User: The target is dihydrofolate reductase from Amedibacillus dolichus.

Target sequence: MIAMIVAVDKNGLIGNKNRLPWHCPEDLKHFYRTIKNHELLMGKRTFDSIRLKDNVVHVVTHQTIKEQDNIRICTDLSAFLKQWQTSEKTLFVCGGASIYQQAFPFCSEAYVSVIDGEYQGDCYLPPMDFSLFQQKQKIPMNGFVLYHFKDRR

Starting minibinder: NPPLDDTIMDLILLTQYKRTLRQLRRVQARGGSAAEEARLQRKVEMYRRYLRERAERRRAERERQQ

Computed backbone of the complex, before any changes:
Amino acid sequence: MIAMIVAVDKNGLIGNKNRLPWHCPEDLKHFYRTIKNHELLMGKRTFDSIRLKDNVVHVVTHQTIKEQDNIRICTDLSAFLKQWQTSEKTLFVCGGASIYQQAFPFCSEAYVSVIDGEYQGDCYLPPMDFSLFQQKQKIPMNGFVLYHFKDRR
Amino acid sequence: NPPLDDTIMDLILLTQYKRTLRQLRRVQARGGSAAEEARLQRKVEMYRRYLRERAERRRAERERQQ
Repeated sequence: MIAMIVAVDKNGLIGNKNRLPWHCPEDLKHFYRTIKNHELLMGKRTFDSIRLKDNVVHVVTHQTIKEQDNIRICTDLSAFLKQWQTSEKTLFVCGGASIYQQAFPFCSEAYVSVIDGEYQGDCYLPPMDFSLFQQKQKIPMNGFVLYHFKDRR
Repeated sequence: NPPLDDTIMDLILLTQYKRTLRQLRRVQARGGSAAEEARLQRKVEMYRRYLRERAERRRAERERQQ
């Protein structure tokens, strides 16, 4: 099963110069709690921006990465997503924009944090048709609103 | 079960479309590069396609529920 996890502002902004545009510790706590004990999928730029020692991390790249026990290289993203789509385990897709765009058709769940305020940045969530999902939860938090979606198909 | 009404992601999609359209209009007014204009035109067309497909899907869903 594949789930997407993302934080956006009201304009769909997700990043600025490979960093988050905002400072929202409560959303960061939500992120780490949600991914705990699950495997992750992300692009190289996102991987370079975060430290994750307790999760298996699949990095989408053709570049060489110093291998560690918890780090895997993914070079055929489409085949990888098809395999995980039918798995009993959960894979969390953590970005960036290109990885979200390619993975979205394979996702059966989405966790979307809408961060309070409006920010400046250079990376936006690609257009995605969330009408394929049902909104299951809307949870106001300190500094953001958490939305949980499940595939209606 | 929640109905097929507007969602926060639909509102964000509409905001992104409107922002992109404003960017295109500004580039056209300033005489920006042809490459930047073409990129923004493709992006506007992409948003219009997604919005049209979404509307068609919502109409079909309402018809099945009647």

Every structure and binding outcome discussed here is computed, not measured.

What does T15L do? The binder's T15 rests against target N11.

Reply: Predicted binding is essentially unchanged, so the starting design remains the current lead. Leucine leans on target K10 instead, apparently trading one loop contact for a comparable one.

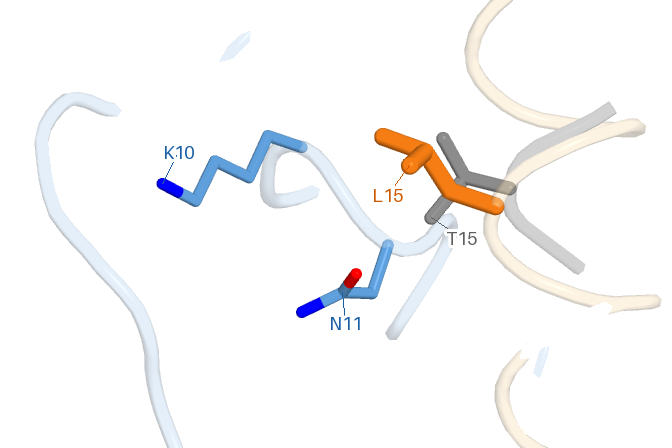
T15L beside target K10 and N11, with the old side chain gray, the new one orange and target residues blue. Only one of the repeated predictions is pictured each time, with dashes for its possible hydrogen bonds; the discussion ignores those that don't recur across predictions.

User: Binder I12, in the first helix, lies against target K10. What about I12T?

Reply: The mutant ranks lower and cannot be placed reliably on the target. Threonine is smaller and more polar, so it probably covers the hydrocarbon part of that lysine less well.

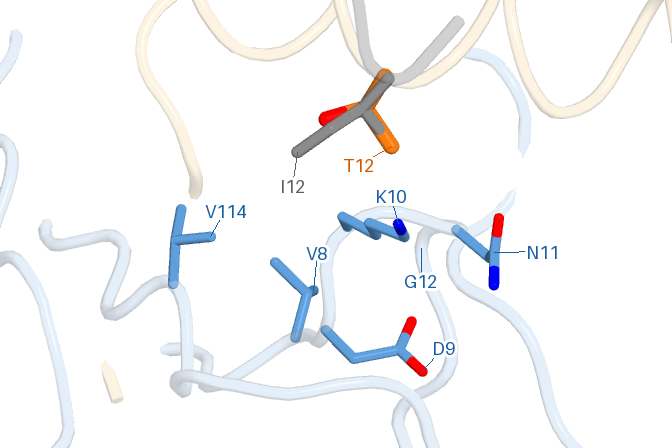
I12T laid onto the earlier pose, near target V8, K10 and V114.

User: Binder Q16 hydrogen-bonds to the backbone of target L125. How does Q16R fare?

Reply: It is predicted to destabilize the complex, and no convincing binding arrangement emerges. A long, charged side chain may be hard to accommodate so near the target backbone.

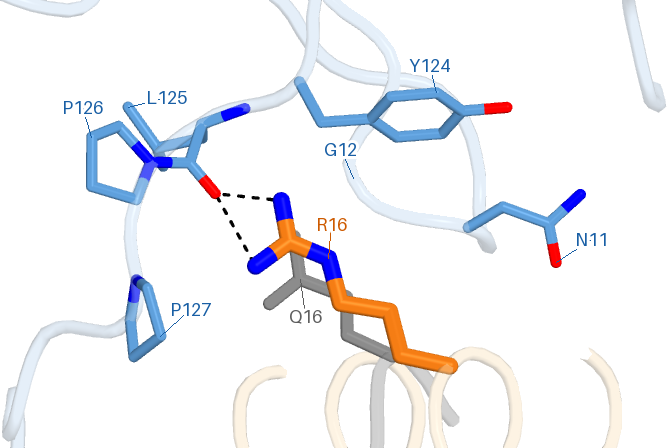
Q16R near target G12, Y124 and L125.

User: And I8P, where the binder's isoleucine contacts target Y147?

Reply: Predicted binding is stronger, and this becomes the current lead. Proline keeps the Y147 contact and also meets target F149. Its compact ring likely suits these aromatic strand residues, and proline is usually tolerated at the start of a helix, where it sits here.

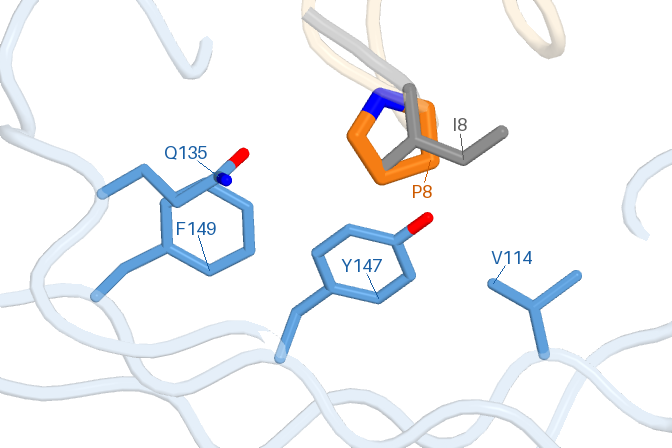
I8P near target V114, Y147 and F149.

User: In the binder's second helix, R57 forms a salt bridge with target D129. What happens with R57Y?

Reply: It ranks worse than the current lead, and its placement is uncertain. Tyrosine cannot supply a positive charge, which probably leaves the aspartate without a partner.

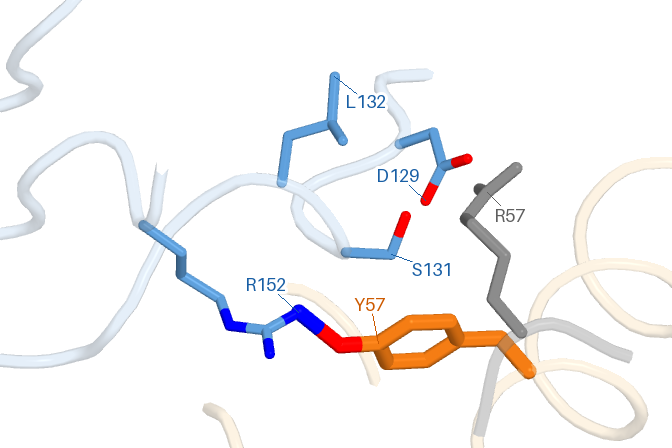
R57Y near target D129, S131 and R152.

User: Binder R19 lies against target Y124 and hydrogen-bonds to it, while binder Y47 touches target P127. What if R19V and Y47N are combined?

Reply: Predicted binding is far weaker, with no dependable model of the complex. Both replacements are shorter and may fail to reach their partners, but the pair cannot show which matters more.

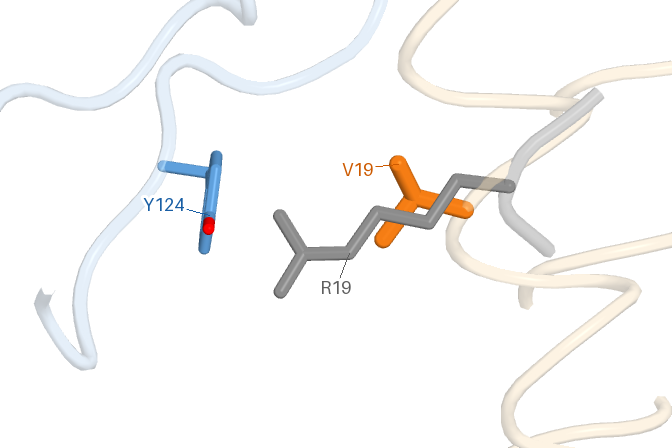
R19V beside target Y124.

User: What about R19N with Y47A, at those same contacts?

Reply: This also ranks far lower and has no reliable pose. Keeping binder position 19 polar is not enough here, perhaps because asparagine lacks arginine's reach, although losing the ring at 47 may contribute.

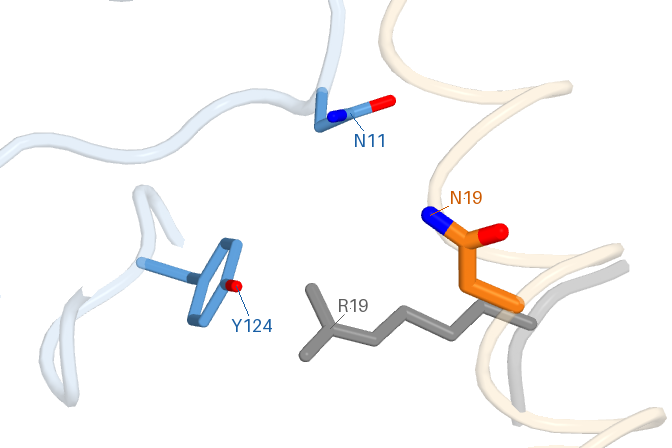
R19N near target N11 and Y124.

User: Consider T7G, T15A, E53R and R57V together. The binder's loop residue T7 touches target F149, T15 touches target N11, E53 has no lasting contact, and R57 pairs with target D129.

Reply: The combination is predicted to stabilize the complex, and all four enter the current lead. R53 takes over the salt bridge to target D129, and V57 rests on target S131. G7 only grazes target Q135, as A15 does target K10 and N11.

Elsewhere, binder P8, K43 and R54 gain contacts with target V114, P127 and S131, respectively, while binder L13 leaves P127. The relocated salt bridge may explain why losing R57 is now tolerated, but no single substitution can be credited.

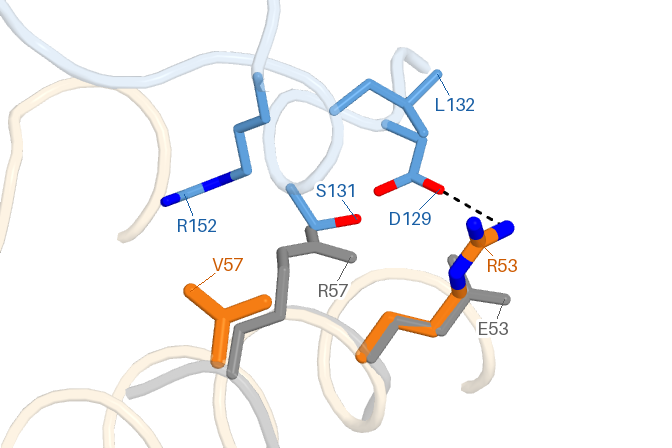
R57V and E53R near target D129 and S131, with the old binder laid onto the new pose.

User: What does R19V do alone, replacing the arginine that bonds to target Y124?

Reply: It is expected to reduce affinity sharply. Valine makes no persistent target contact, and relief of a like-charge approach between binder R64 and target R152 does not compensate. This isolates R19 as important, probably for both its reach and its hydrogen bonding.

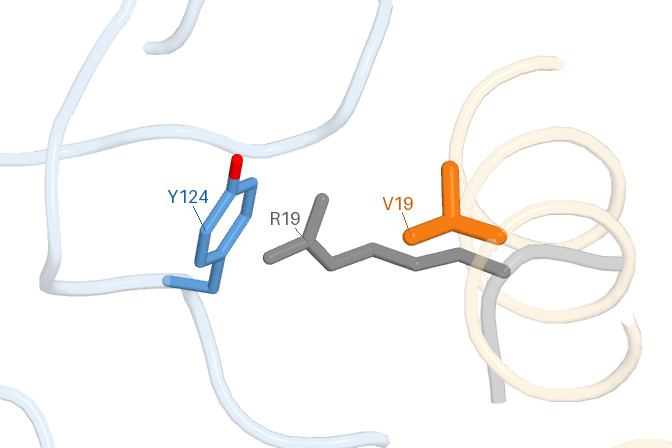
The single substitution R19V beside target Y124.

User: Binder K43 sits against target P127. How about K43Y?

Reply: The mutant ranks lower. Tyrosine still touches P127, but the binder shifts. Its D5 and M9 pick up target Y147 and its L11 reaches target K10, while M9 loses target V112 and binder M46 and Y50 leave P127. The bulky ring may push the binder out of a better fit.

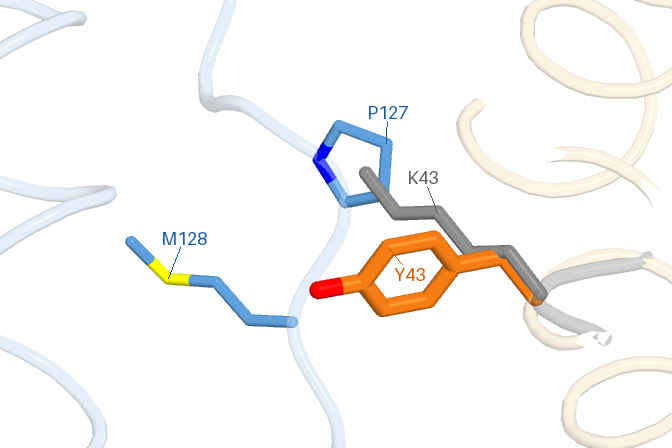
K43Y near target P127 and M128, with the old binder laid onto the new pose.

User: Binder R54 contacts target S131 and lies near target R152. What does R54G do?

Reply: It is expected to enhance affinity and joins the current lead. Glycine hardly meets S131, binder Q16 gains target G12, and binder P8 loses target V114. Removing repulsion between the two arginines plausibly outweighs the lost packing and glycine's usual cost in a helix.

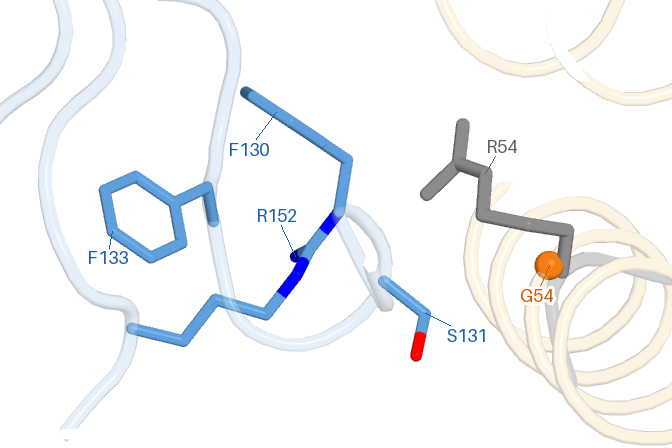
R54G near target S131 and R152.

User: And D5E with Y47F? Binder D5, in a loop, brushes target Q135, and Y47 rests on target P127.

Reply: The ranking is about level, so neither is kept. E5 has no steady partner, while F47 stays on P127. This suggests that the tyrosine hydroxyl is dispensable.

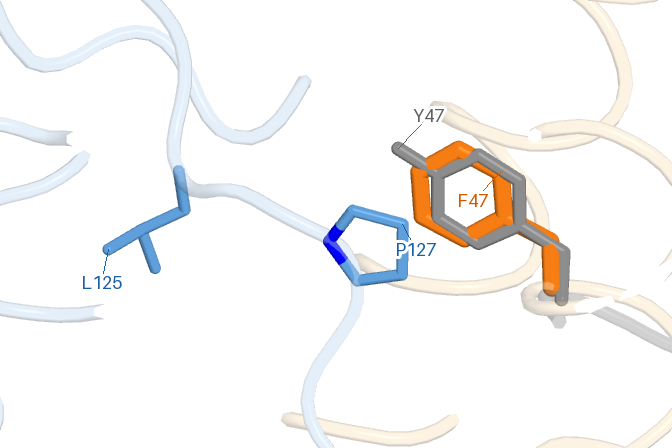
Y47F near target L125 and P127.

User: Binder Y50 lies across target P127, M128 and D129. What follows from Y50A?

Reply: Predicted binding is much weaker. Alanine retains only the D129 contact, probably because a methyl group cannot cover the stretch of loop that the ring spans.

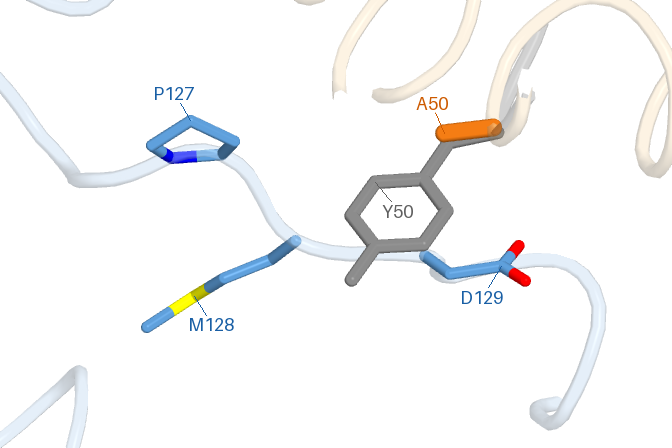
Y50A beside target P127, M128 and D129.

User: Suppose that tyrosine changes through Y50M, together with R53L at the salt bridge to target D129?

Reply: The pair is predicted to destabilize the complex greatly. Methionine touches the same loop residues, but L53 has no stable contact, and binder Q16 loses target G12. The missing salt bridge is a likely cause, though methionine may also be a poor substitute for the ring.

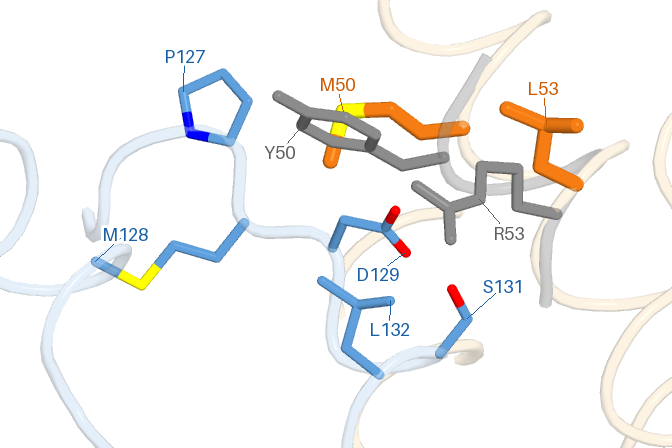
Y50M and R53L near target P127, M128 and D129.

User: What about D5E with Q16Y? Binder D5 skims target Q135, while Q16 touches target G12 and bonds to the target's L125 backbone.

Reply: This ranks far worse. E5 grazes target K138, and Y16 hydrogen-bonds to the backbones of G12 and L125 while touching target P127. Binder P8 and I12 gain contacts, but M9, I12 and R19 lose their packing on target F149, K10 and Y124, respectively. Since D5E appears harmless in the earlier pair, the large ring may be displacing its neighbors.

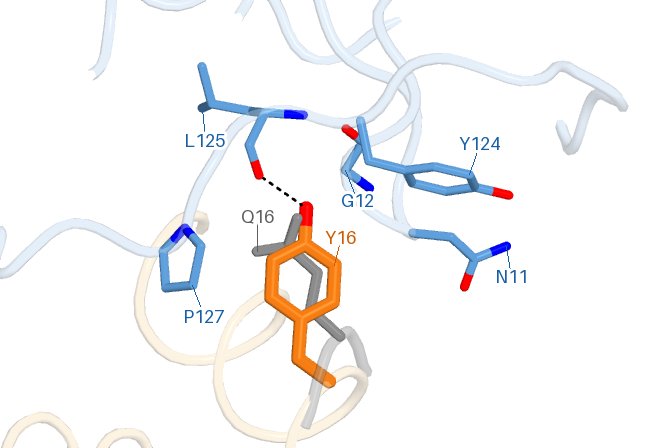
Q16Y near target G12, Y124, L125 and P127.

User: Take D5Y, L13I, Q16N and Y47I. Binder D5 and L13 lightly touch target Q135 and M128, respectively, Q16 meets target G12 and L125, and Y47 meets target P127.

Reply: Predicted binding is weaker. Y5 has no steady contact, I13 still grazes M128, and I47 stays on P127. N16 keeps the L125 hydrogen bond but lies against P127 instead of G12. Binder I12 moves from target K10 to V8 and G12, and binder A15 gains target N11. These contacts do not clearly explain the decline.

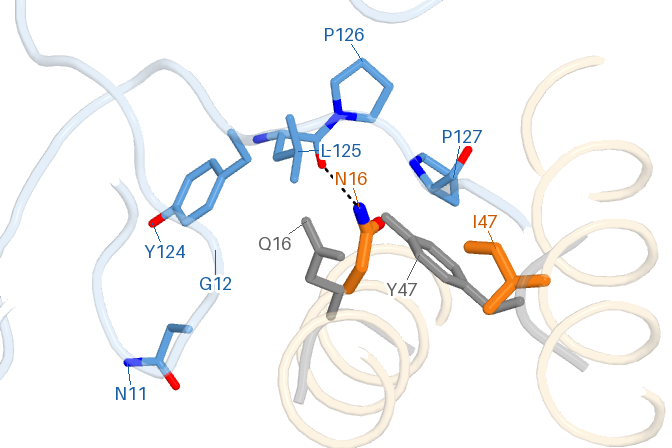
Q16N and Y47I near target G12, L125 and P127.

User: What if Q16N, at that G12 and L125 contact, accompanies L13W, replacing the leucine that brushes target M128?

Reply: The mutant ranks lower. Tryptophan spreads over target L125 through M128 and F130, and hydrogen-bonds to the M128 backbone. However, N16 now bonds to the backbone of target N11, and binder K43 loses target P127. Those changes may offset the added packing, although the two substitutions cannot be separated.

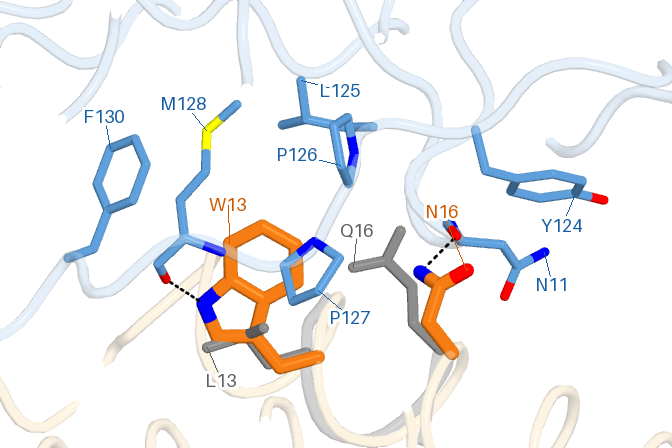
L13W and Q16N near target N11, L125, P127, M128 and F130.

User: What about Y50R with V57I? Binder Y50 spans target P127, M128 and D129, while V57 just reaches target S131 and R152.

Reply: The pair is expected to reduce affinity greatly. R50 hydrogen-bonds to the P127 backbone but packs only against D129, and I57 rests on S131. Binder Q16 loses target G12, and binder K43 loses target P127. A flexible, charged side chain probably cannot replace the ring's broad contact with this loop, though V57I may contribute.

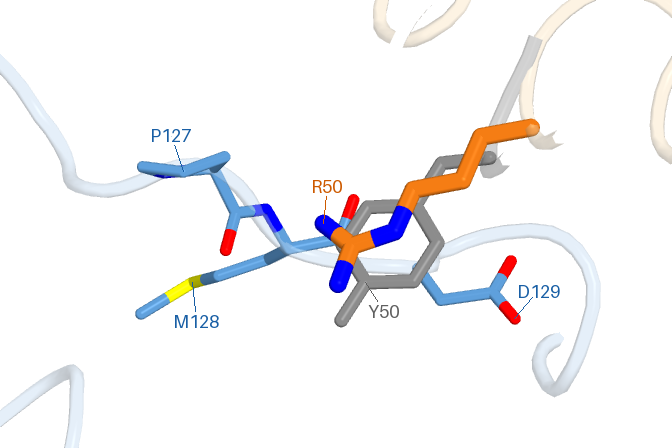
Y50R beside target P127, M128 and D129.

User: How does Q16L with Y47F fare? The binder's glutamine meets target G12 and L125, and its tyrosine meets target P127.

Reply: It ranks higher and becomes the current lead. L16 gives up the hydrogen bond and nestles against target G12, Y124 and L125. F47 covers target P126 and P127, and binder A15 settles on target N11. A medium-sized nonpolar side chain probably fits well in the space around position 16. The earlier neutral pair containing Y47F points toward Q16L, but the two may act together.

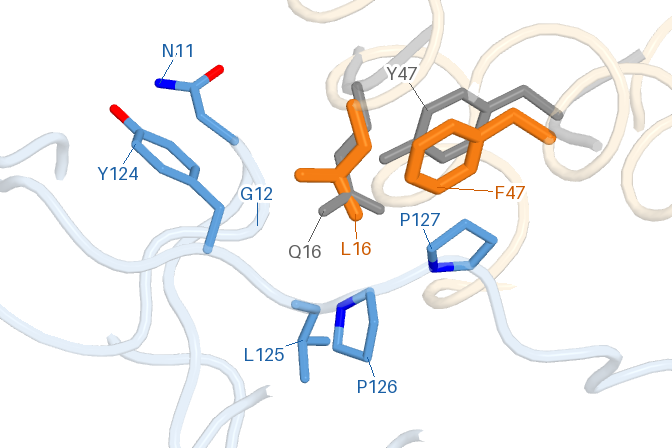
Q16L and Y47F near target G12, Y124, L125, P126 and P127.

User: Which design is best overall?

Reply: The one just described, which ranks far better than the start and has a confidently predicted interface. It carries T7G, I8P, T15A, Q16L, Y47F, E53R, R54G and R57V.

Final sequence: NPPLDDGPMDLILLALYKRTLRQLRRVQARGGSAAEEARLQRKVEMFRRYLRRGAEVRRAERERQQ

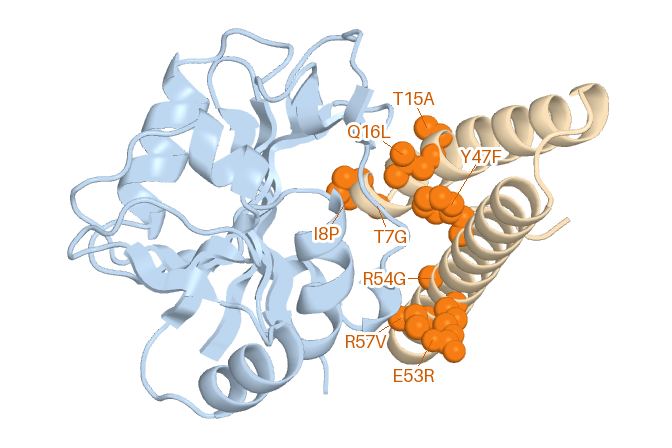
The whole final complex, with the target pale blue, the binder pale orange and the side chains that differ from the start as orange spheres.

User: What does this target want from a binder?

Reply: On the binder's first helix, the predictions favor nonpolar side chains of moderate size: P8 against target Y147, M9 against target V112, F130 and F149, I12 against target K10, and L16 among target G12, Y124 and L125. They also favor the long arginine at binder position 19, reaching target Y124.

On the second helix, they favor aromatic rings at 47 and 50 over the target loop from P126 to D129, with binder K43 and M46 also on P127. A binder arginine pairs with target D129, from position 53 in the final design, and binder E61 pairs with target R152.

The predictions argue against shortening binder R19, replacing Y50, making position 12 small and polar, or placing arginine or tyrosine at 16 or tyrosine at 43. They also appear to disfavor leaving target D129 unpaired, or keeping a positive charge at binder position 54 beside target R152.